The binder, an antibody Fv, covers a patch of helix, strand and loop on a carrier domain-containing protein from Mesorhizobium sp., where charged and polar side chains mingle with hydrophobic ones.

Target: MGGMKLIREVYTGVDWPLLDSFGEHRPSRLMQDQVTEAIYAAIEEVNLQLPHEQRLEKSLQTRFFGPDGSGLDSLGLVNLIVLVEQKVEEHAGKSISLVNDEVMSLSDSPFESVAKLSNFITSQLQS

Starting design: VH: EVQLVESGGGLVQPGGSLRLSCAASGFTFSRVHMHWVRQAPGKGLEWVARINPKKGKTRYADSVKGRFTISADTSKNTAYLQMNSLRAEDTAVYYCARNGGEGYFGSFYFKYWGQGTLVTVSS VL: DIQMTQSPSSLSASVGDRVTITCRASQDIDEYSPYSLAWYQQKPGKAPKLLIYWNEVLESGVPSRFSGSGSGTDFTLTISSLQPEDFATYYCQQDGSALLTFGQGTKVEIK

Predicted structure:
Amino acid sequence: MGGMKLIREVYTGVDWPLLDSFGEHRPSRLMQDQVTEAIYAAIEEVNLQLPHEQRLEKSLQTRFFGPDGSGLDSLGLVNLIVLVEQKVEEHAGKSISLVNDEVMSLSDSPFESVAKLSNFITSQLQS
Amino acid sequence: EVQLVESGGGLVQPGGSLRLSCAASGFTFSRVHMHWVRQAPGKGLEWVARINPKKGKTRYADSVKGRFTISADTSKNTAYLQMNSLRAEDTAVYYCARNGGEGYFGSFYFKYWGQGTLVTVSS
Amino acid sequence: DIQMTQSPSSLSASVGDRVTITCRASQDIDEYSPYSLAWYQQKPGKAPKLLIYWNEVLESGVPSRFSGSGSGTDFTLTISSLQPEDFATYYCQQDGSALLTFGQGTKVEIK
Repeated sequence: MGGMKLIREVYTGVDWPLLDSFGEHRPSRLMQDQVTEAIYAAIEEVNLQLPHEQRLEKSLQTRFFGPDGSGLDSLGLVNLIVLVEQKVEEHAGKSISLVNDEVMSLSDSPFESVAKLSNFITSQLQS
Repeated sequence: EVQLVESGGGLVQPGGSLRLSCAASGFTFSRVHMHWVRQAPGKGLEWVARINPKKGKTRYADSVKGRFTISADTSKNTAYLQMNSLRAEDTAVYYCARNGGEGYFGSFYFKYWGQGTLVTVSS
Repeated sequence: DIQMTQSPSSLSASVGDRVTITCRASQDIDEYSPYSLAWYQQKPGKAPKLLIYWNEVLESGVPSRFSGSGSGTDFTLTISSLQPEDFATYYCQQDGSALLTFGQGTKVEIK
């Protein structure tokens, strides 16, 4: 993907985060932004199949489902997740599985919003 | 449903020891970080310690380092705070808290909190 | 060690008012650990409740009248139209360093 490659080339000289101060790895801003861009690419593709009034915004605040029944239905959510897996592999060059029983059973669903999904994917890519 | 329940608070003399427990349910303990946050009466919040139960790694606030020990028993889904050499300024309500995501490391924001347990250090 | 300073320490406002609370970090908290700020609401006798994480992202179930903004050292919580249930103490919290720290709190009272 040209955009992800270009972003990586622009940021190759950026200082990495303070990893050892926590004794644990923290995601870099660059990696977090690349994952968010991949999610946005998936949203753009899903939106092509949605009526205008049901289209998702490209924003960290965007929710994929809500307590009032707003957002994608079950099939729409599964389609988005599959596209996210594809775009993340294209952007990051690593395979990730988001459609499995372990992920779907999490008490704090990563699929609730762009922000939660981006953070979840980024942490999985670094583990 | 995620639940956190603290216990073990009470009255203790300066220099004494006390062990707090945080019993957790509704999630896989080894996928999260557990924290202790305290609040002195009429005062603000102060982060105390955290543990990664899977890896056993810990961090402490400077105010308690060397005196307090956080630990976890993943088989019991329980975190502990051993408090030694207690001082009057350790008087507070102690909350256990969990980060907002499972399977994450990185930013720590506290979505889940217990009800708190009061520790009073007084002669 | 990053200190978080909130302003004001307390305020009085009427239902419907726009309320702004600021939080200033002693060091840039985005430089090493981006998206490192959260906001909490606490009512007397209760545990804190998460409102905002990642500087500006609203937690699920939090009303849209709450918003967060800012980066680096300066952060703002805004309540666009204060409601009776919003009387509480508000705390910012950073995790951009090895040690997590909270602001000292801002008490919001109704007139």

All structures and binding outcomes here are computational estimates, and none has been measured. Numbering runs sequentially along each chain. Binder residues are marked heavy or light, and the rest are the target's. Each step modifies the baseline, the best design so far.

Step 1. Heavy Glu102 rests against Leu106 and hydrogen-bonds to Ser107, while light Asp30 has no lasting contact. Claim: heavy Glu102Leu/light Asp30Gln is a better predicted binder than the baseline. Agree or disagree?

Result: Disagree; it is predicted to bind worse, with no reliable placement on the target. Leucine's side chain cannot hydrogen-bond, which may matter, but either substitution could be responsible.

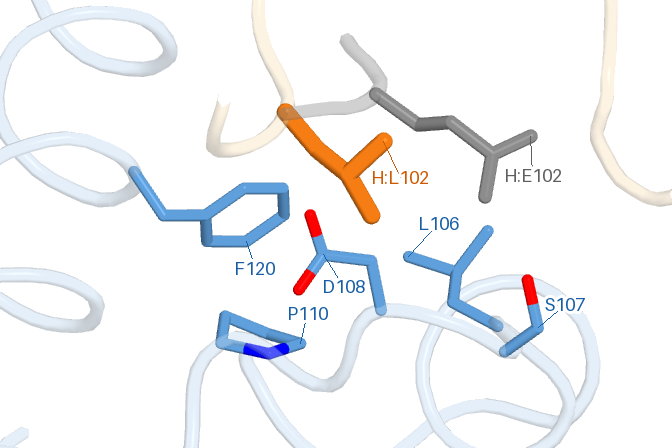
Heavy Glu102Leu near target Leu106 and Ser107, with the old side chain gray, the new one orange and target residues blue. The close-ups each come from a single predicted structure, whose polar contacts are dashed; the description keeps to bonds found in a majority of the models.

Step 2. Heavy Glu102 again starts bonded to Ser107, and light Glu59 forms a salt bridge with Lys116. Would heavy Glu102Ser/light Glu59Asp be a stronger or weaker candidate for binding?

Result: Weaker, by prediction, and its position is uncertain. Either shortened side chain may fail to reach its partner.

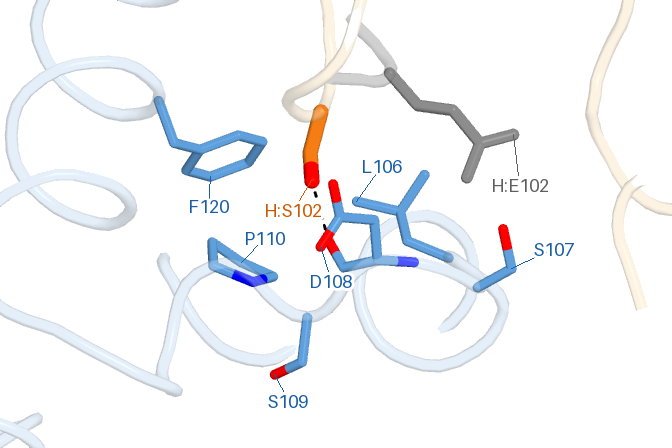
Heavy Glu102Ser near target Leu106, Ser107 and Asp108.

Step 3. Is complex formation favoured or disfavoured by light Glu59Pro, which replaces only that partner of Lys116?

Result: Disfavoured in the model, which finds no dependable arrangement. Proline removes the charge and constrains the backbone, both plausible costs.

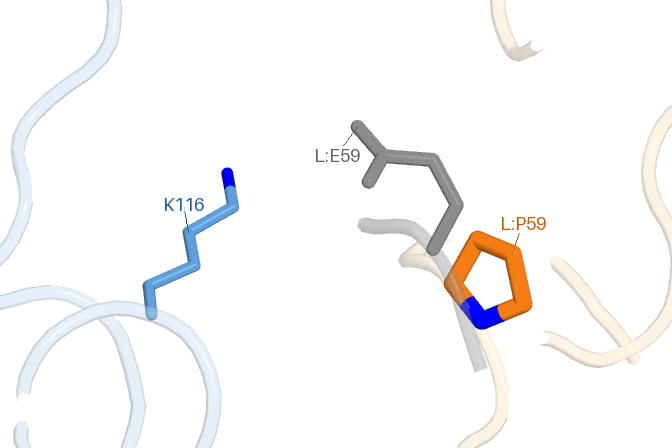
Light Glu59Pro beside target Lys116.

Step 4. Light Asp30 lacks a steady partner, whereas light Ser60 hydrogen-bonds to Glu112. Is light Asp30Glu/Ser60Gly positive, negative or null for predicted affinity?

Result: Negative, most likely, so the starting design remains the baseline. Losing the serine hydroxyl may contribute, but paired substitutions and an unreliable structure leave the cause open.

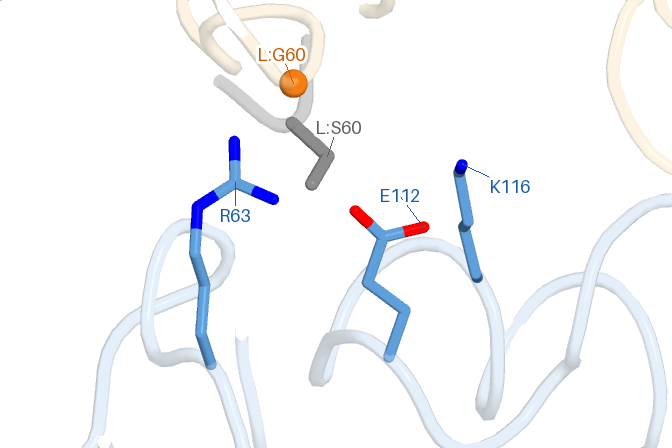
Light Ser60Gly near target Arg63, Glu112 and Lys116.

Step 5. Heavy Phe105 grazes Glu24, Pro27 and Ser123. Does heavy Phe105Tyr retain less affinity than the baseline?

Result: No, it is predicted to hold more, and becomes the baseline. The tyrosine only brushes His25 and Ser123. Light Val57 gains contact with Leu60, while heavy Asn52 loses Glu24 and light Ala98 loses Ser21. These contacts do not clearly explain the gain.

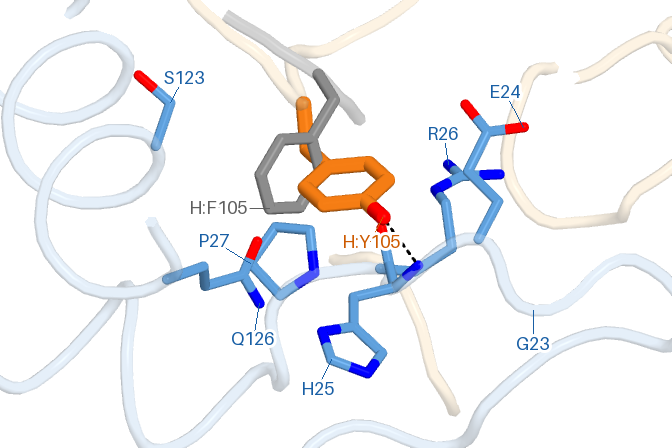
Heavy Phe105Tyr near target Glu24, His25, Pro27 and Ser123.

Step 6. Light Pro34 lies against Ser28 and Arg29, and light Trp54 against Gln32, Leu60, Ala115, Ser118 and Asn119. Claim: light Pro34Val/Trp54Asn improves predicted binding. Agree or disagree?

Result: Agree, and both substitutions are carried forward. The valine meets Arg29 and Gln32, and the asparagine hydrogen-bonds to Asn119. Heavy Arg50 settles against Phe22, and heavy Tyr105 against Ser123. A small amide may suit this partly polar spot better than a bulky ring, though neither substitution can be credited alone.

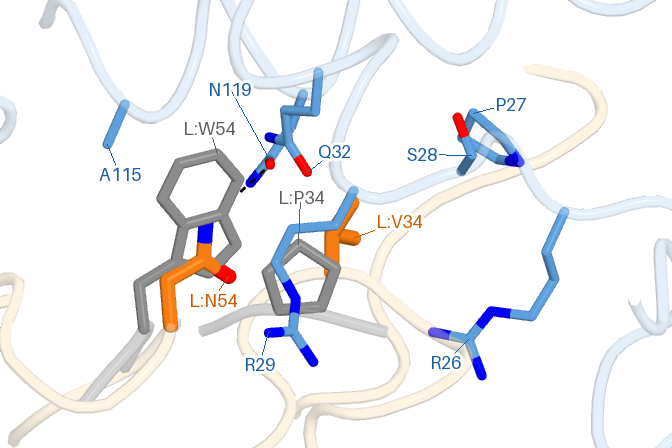
Light Pro34Val/Trp54Asn near target Arg29, Gln32 and Asn119.

Step 7. Heavy Gly101 just reaches Asp108, and heavy Tyr109 skims Asn119. Would heavy Gly101Lys/Tyr109Gln be a stronger or weaker candidate?

Result: Far weaker, the prediction suggests, with no trustworthy placement. The flexible glycine or the aromatic ring may help shape heavy CDR-H3.

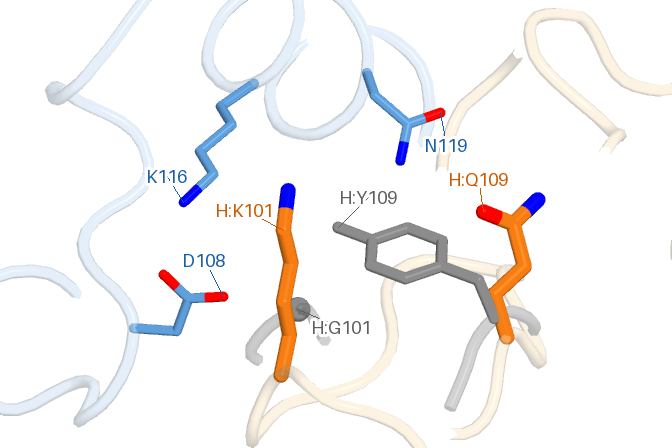
Heavy Gly101Lys/Tyr109Gln near target Asp108, Lys116 and Asn119.

Step 8. Heavy Phe108 sits against Phe22. Does heavy Phe108Tyr favour or disfavour complex formation?

Result: Neither; predicted binding is about the same, and the baseline stays. The ring now contacts Arg26, and heavy Tyr104 gains Asn119, but heavy Tyr105 loses its packing against Ser123 and light Leu58 its bond to Arg63. Gains and losses may cancel.

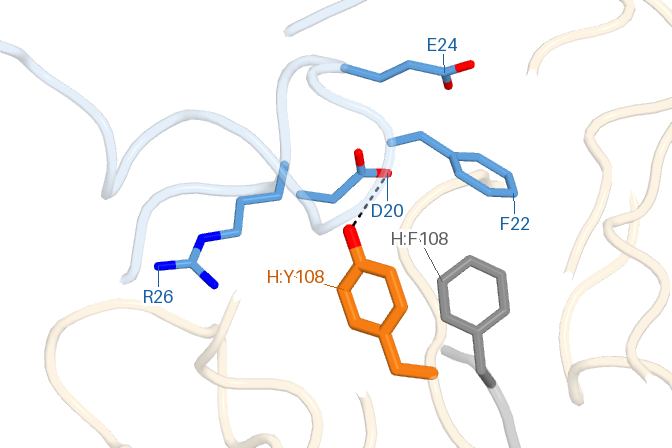
Heavy Phe108Tyr near target Phe22 and Arg26.

Step 9. Light Asn54 hydrogen-bonds to Asn119. How does light Asn54Gly rate for predicted affinity: positive, negative or null?

Result: Negative, most likely. Glycine makes no stable contact, and new bonds from heavy Arg31 to Ser105 and the heavy Gly101 backbone to Asp108 do not compensate. The asparagine therefore seems to offer more than relief from tryptophan's bulk.

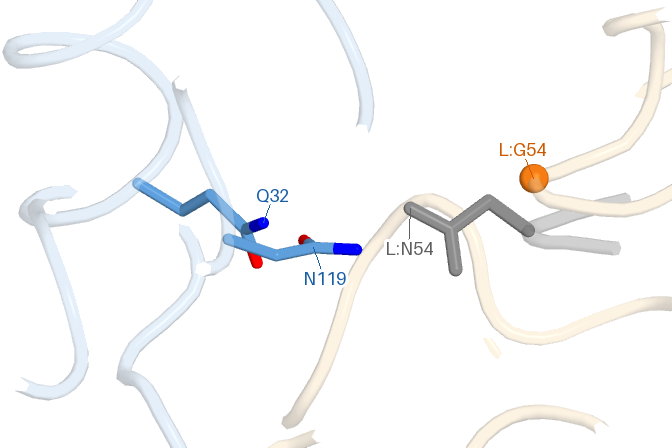
Light Asn54Gly near target Gln32 and Asn119.

Step 10. Heavy Tyr104 has only a glancing contact with Glu24. Does heavy Tyr104Leu retain less affinity than the baseline?

Result: No, it is expected to retain about the same, and is not adopted. Leucine grazes Ser123; light Val34 gains Pro27 and light Tyr35 gains Arg29, while heavy Tyr105 loses its Ser123 packing. The replaced ring appears dispensable in this baseline.

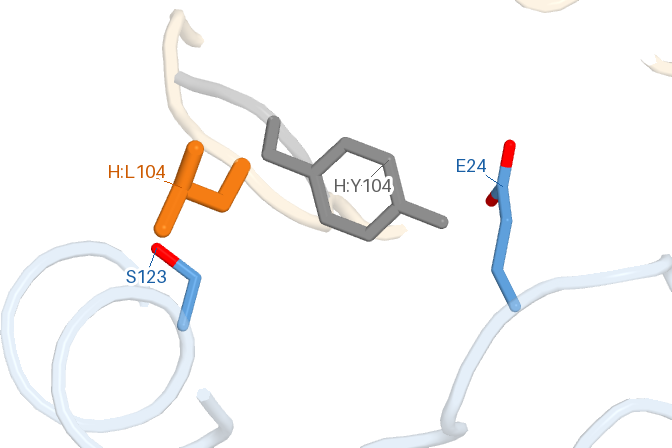
Heavy Tyr104Leu near target Glu24 and Ser123.

Step 11. Heavy Arg59 brushes Ser21 and Phe22. Claim: heavy Arg59Tyr is a better predicted binder than the baseline. Agree or disagree?

Result: Agree, and it becomes the baseline. Tyrosine lies against Phe22 and Glu24 and hydrogen-bonds to the latter, so a ring bearing a hydroxyl seems to suit these neighbours. Heavy Lys57 gains a salt bridge to Glu24, light Ser97 a backbone bond to Ser21, and light Tyr35 contact with Arg29. Heavy Arg50 loosens from Phe22, and light Leu58 loses its Arg63 bond.

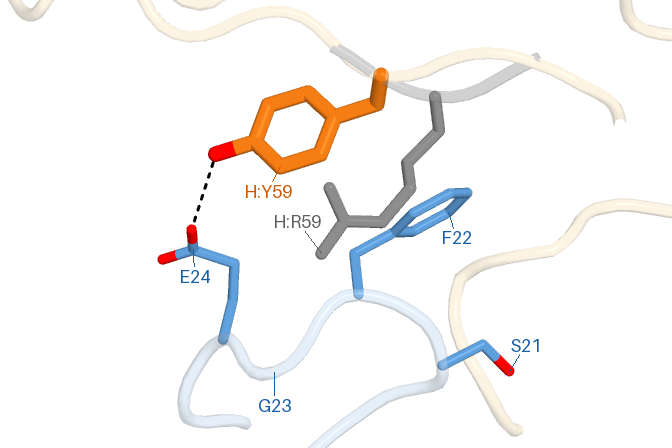
Heavy Arg59Tyr near target Ser21, Phe22 and Glu24.

Step 12. Light Tyr35 rests on Arg29 and Asp33, hydrogen-bonding to the latter. Would light Tyr35Thr be a stronger or weaker candidate?

Result: Much weaker, as computed. Threonine, probably too short, keeps no steady contact. The binder shifts: light Tyr53 bonds to Ser113, but heavy Trp47 loses Phe22, and Glu24 loses its salt bridge with heavy Lys57 and its packing with heavy Tyr59.

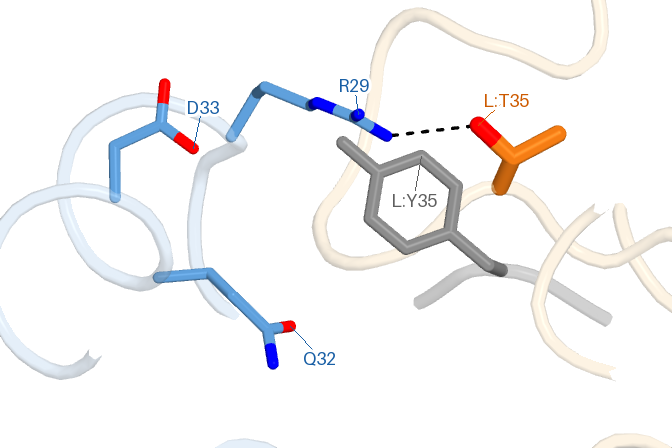
Light Tyr35Thr near target Arg29, Gln32 and Asp33.

Step 13. Heavy Tyr59 engages both Phe22 and Glu24. Is complex formation favoured or disfavoured by heavy Tyr59Ile?

Result: Disfavoured, by prediction. Isoleucine keeps only Phe22, the binder moves, and light Ser97 loses hydrogen bonds to Ser21. Hydrophobic contact alone apparently cannot replace tyrosine's hold on Glu24.

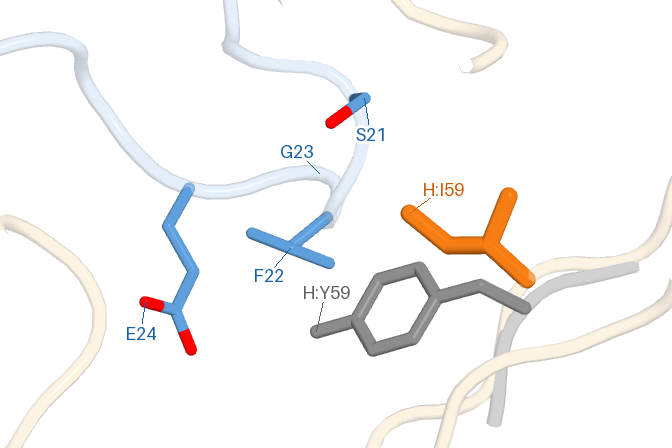
Heavy Tyr59Ile near target Phe22 and Glu24.

Step 14. Heavy Arg50 makes faint contact with Asp20 and Phe22. Is heavy Arg50Ser positive, negative or null for predicted affinity?

Result: Strongly negative, most likely. Serine contacts Phe22, but heavy Tyr59 switches its hydrogen bond from Glu24 to the Phe22 backbone, heavy Lys57 loses its salt bridge, and heavy Trp47 loses Phe22. Arginine may organise these neighbours or complement the nearby negative charge.

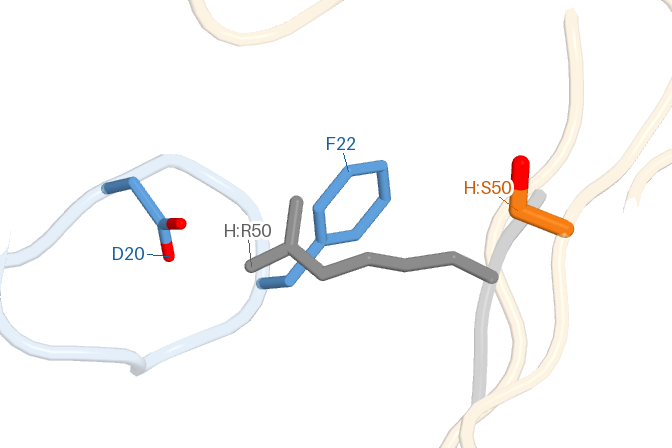
Heavy Arg50Ser near target Asp20 and Phe22.

The best design comes from step 11 and carries heavy Arg59Tyr/Phe105Tyr and light Pro34Val/Trp54Asn. It is predicted to bind far better than the start, and its interface is modelled with moderate confidence.

Final design: VH: EVQLVESGGGLVQPGGSLRLSCAASGFTFSRVHMHWVRQAPGKGLEWVARINPKKGKTYYADSVKGRFTISADTSKNTAYLQMNSLRAEDTAVYYCARNGGEGYYGSFYFKYWGQGTLVTVSS VL: DIQMTQSPSSLSASVGDRVTITCRASQDIDEYSVYSLAWYQQKPGKAPKLLIYNNEVLESGVPSRFSGSGSGTDFTLTISSLQPEDFATYYCQQDGSALLTFGQGTKVEIK

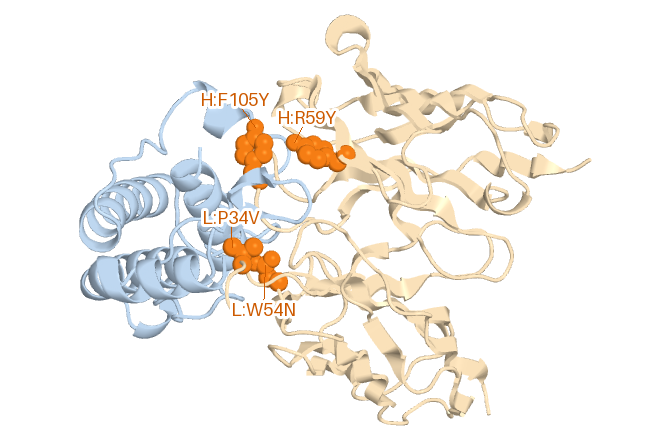
The final complex, with the target pale blue, the binder pale orange and substituted side chains as orange spheres.

The predictions favour tyrosines that both pack and hydrogen-bond to an acid: heavy Tyr59 at Phe22 and Glu24, and light Tyr35 at Arg29 and Asp33. They also favour the amide of light Asn54 facing Asn119, the long, positive heavy Arg50 and, for unclear reasons, heavy Tyr105. Light Val34 is supported only alongside light Asn54. Light Glu59 is best kept opposite Lys116, and paired substitutions tentatively support keeping the hydrogen-bonding heavy Glu102 and light Ser60. By these predictions, avoid small or purely hydrophobic replacements for bonding residues, proline at light 59, and the heavy Gly101Lys/Tyr109Gln pair.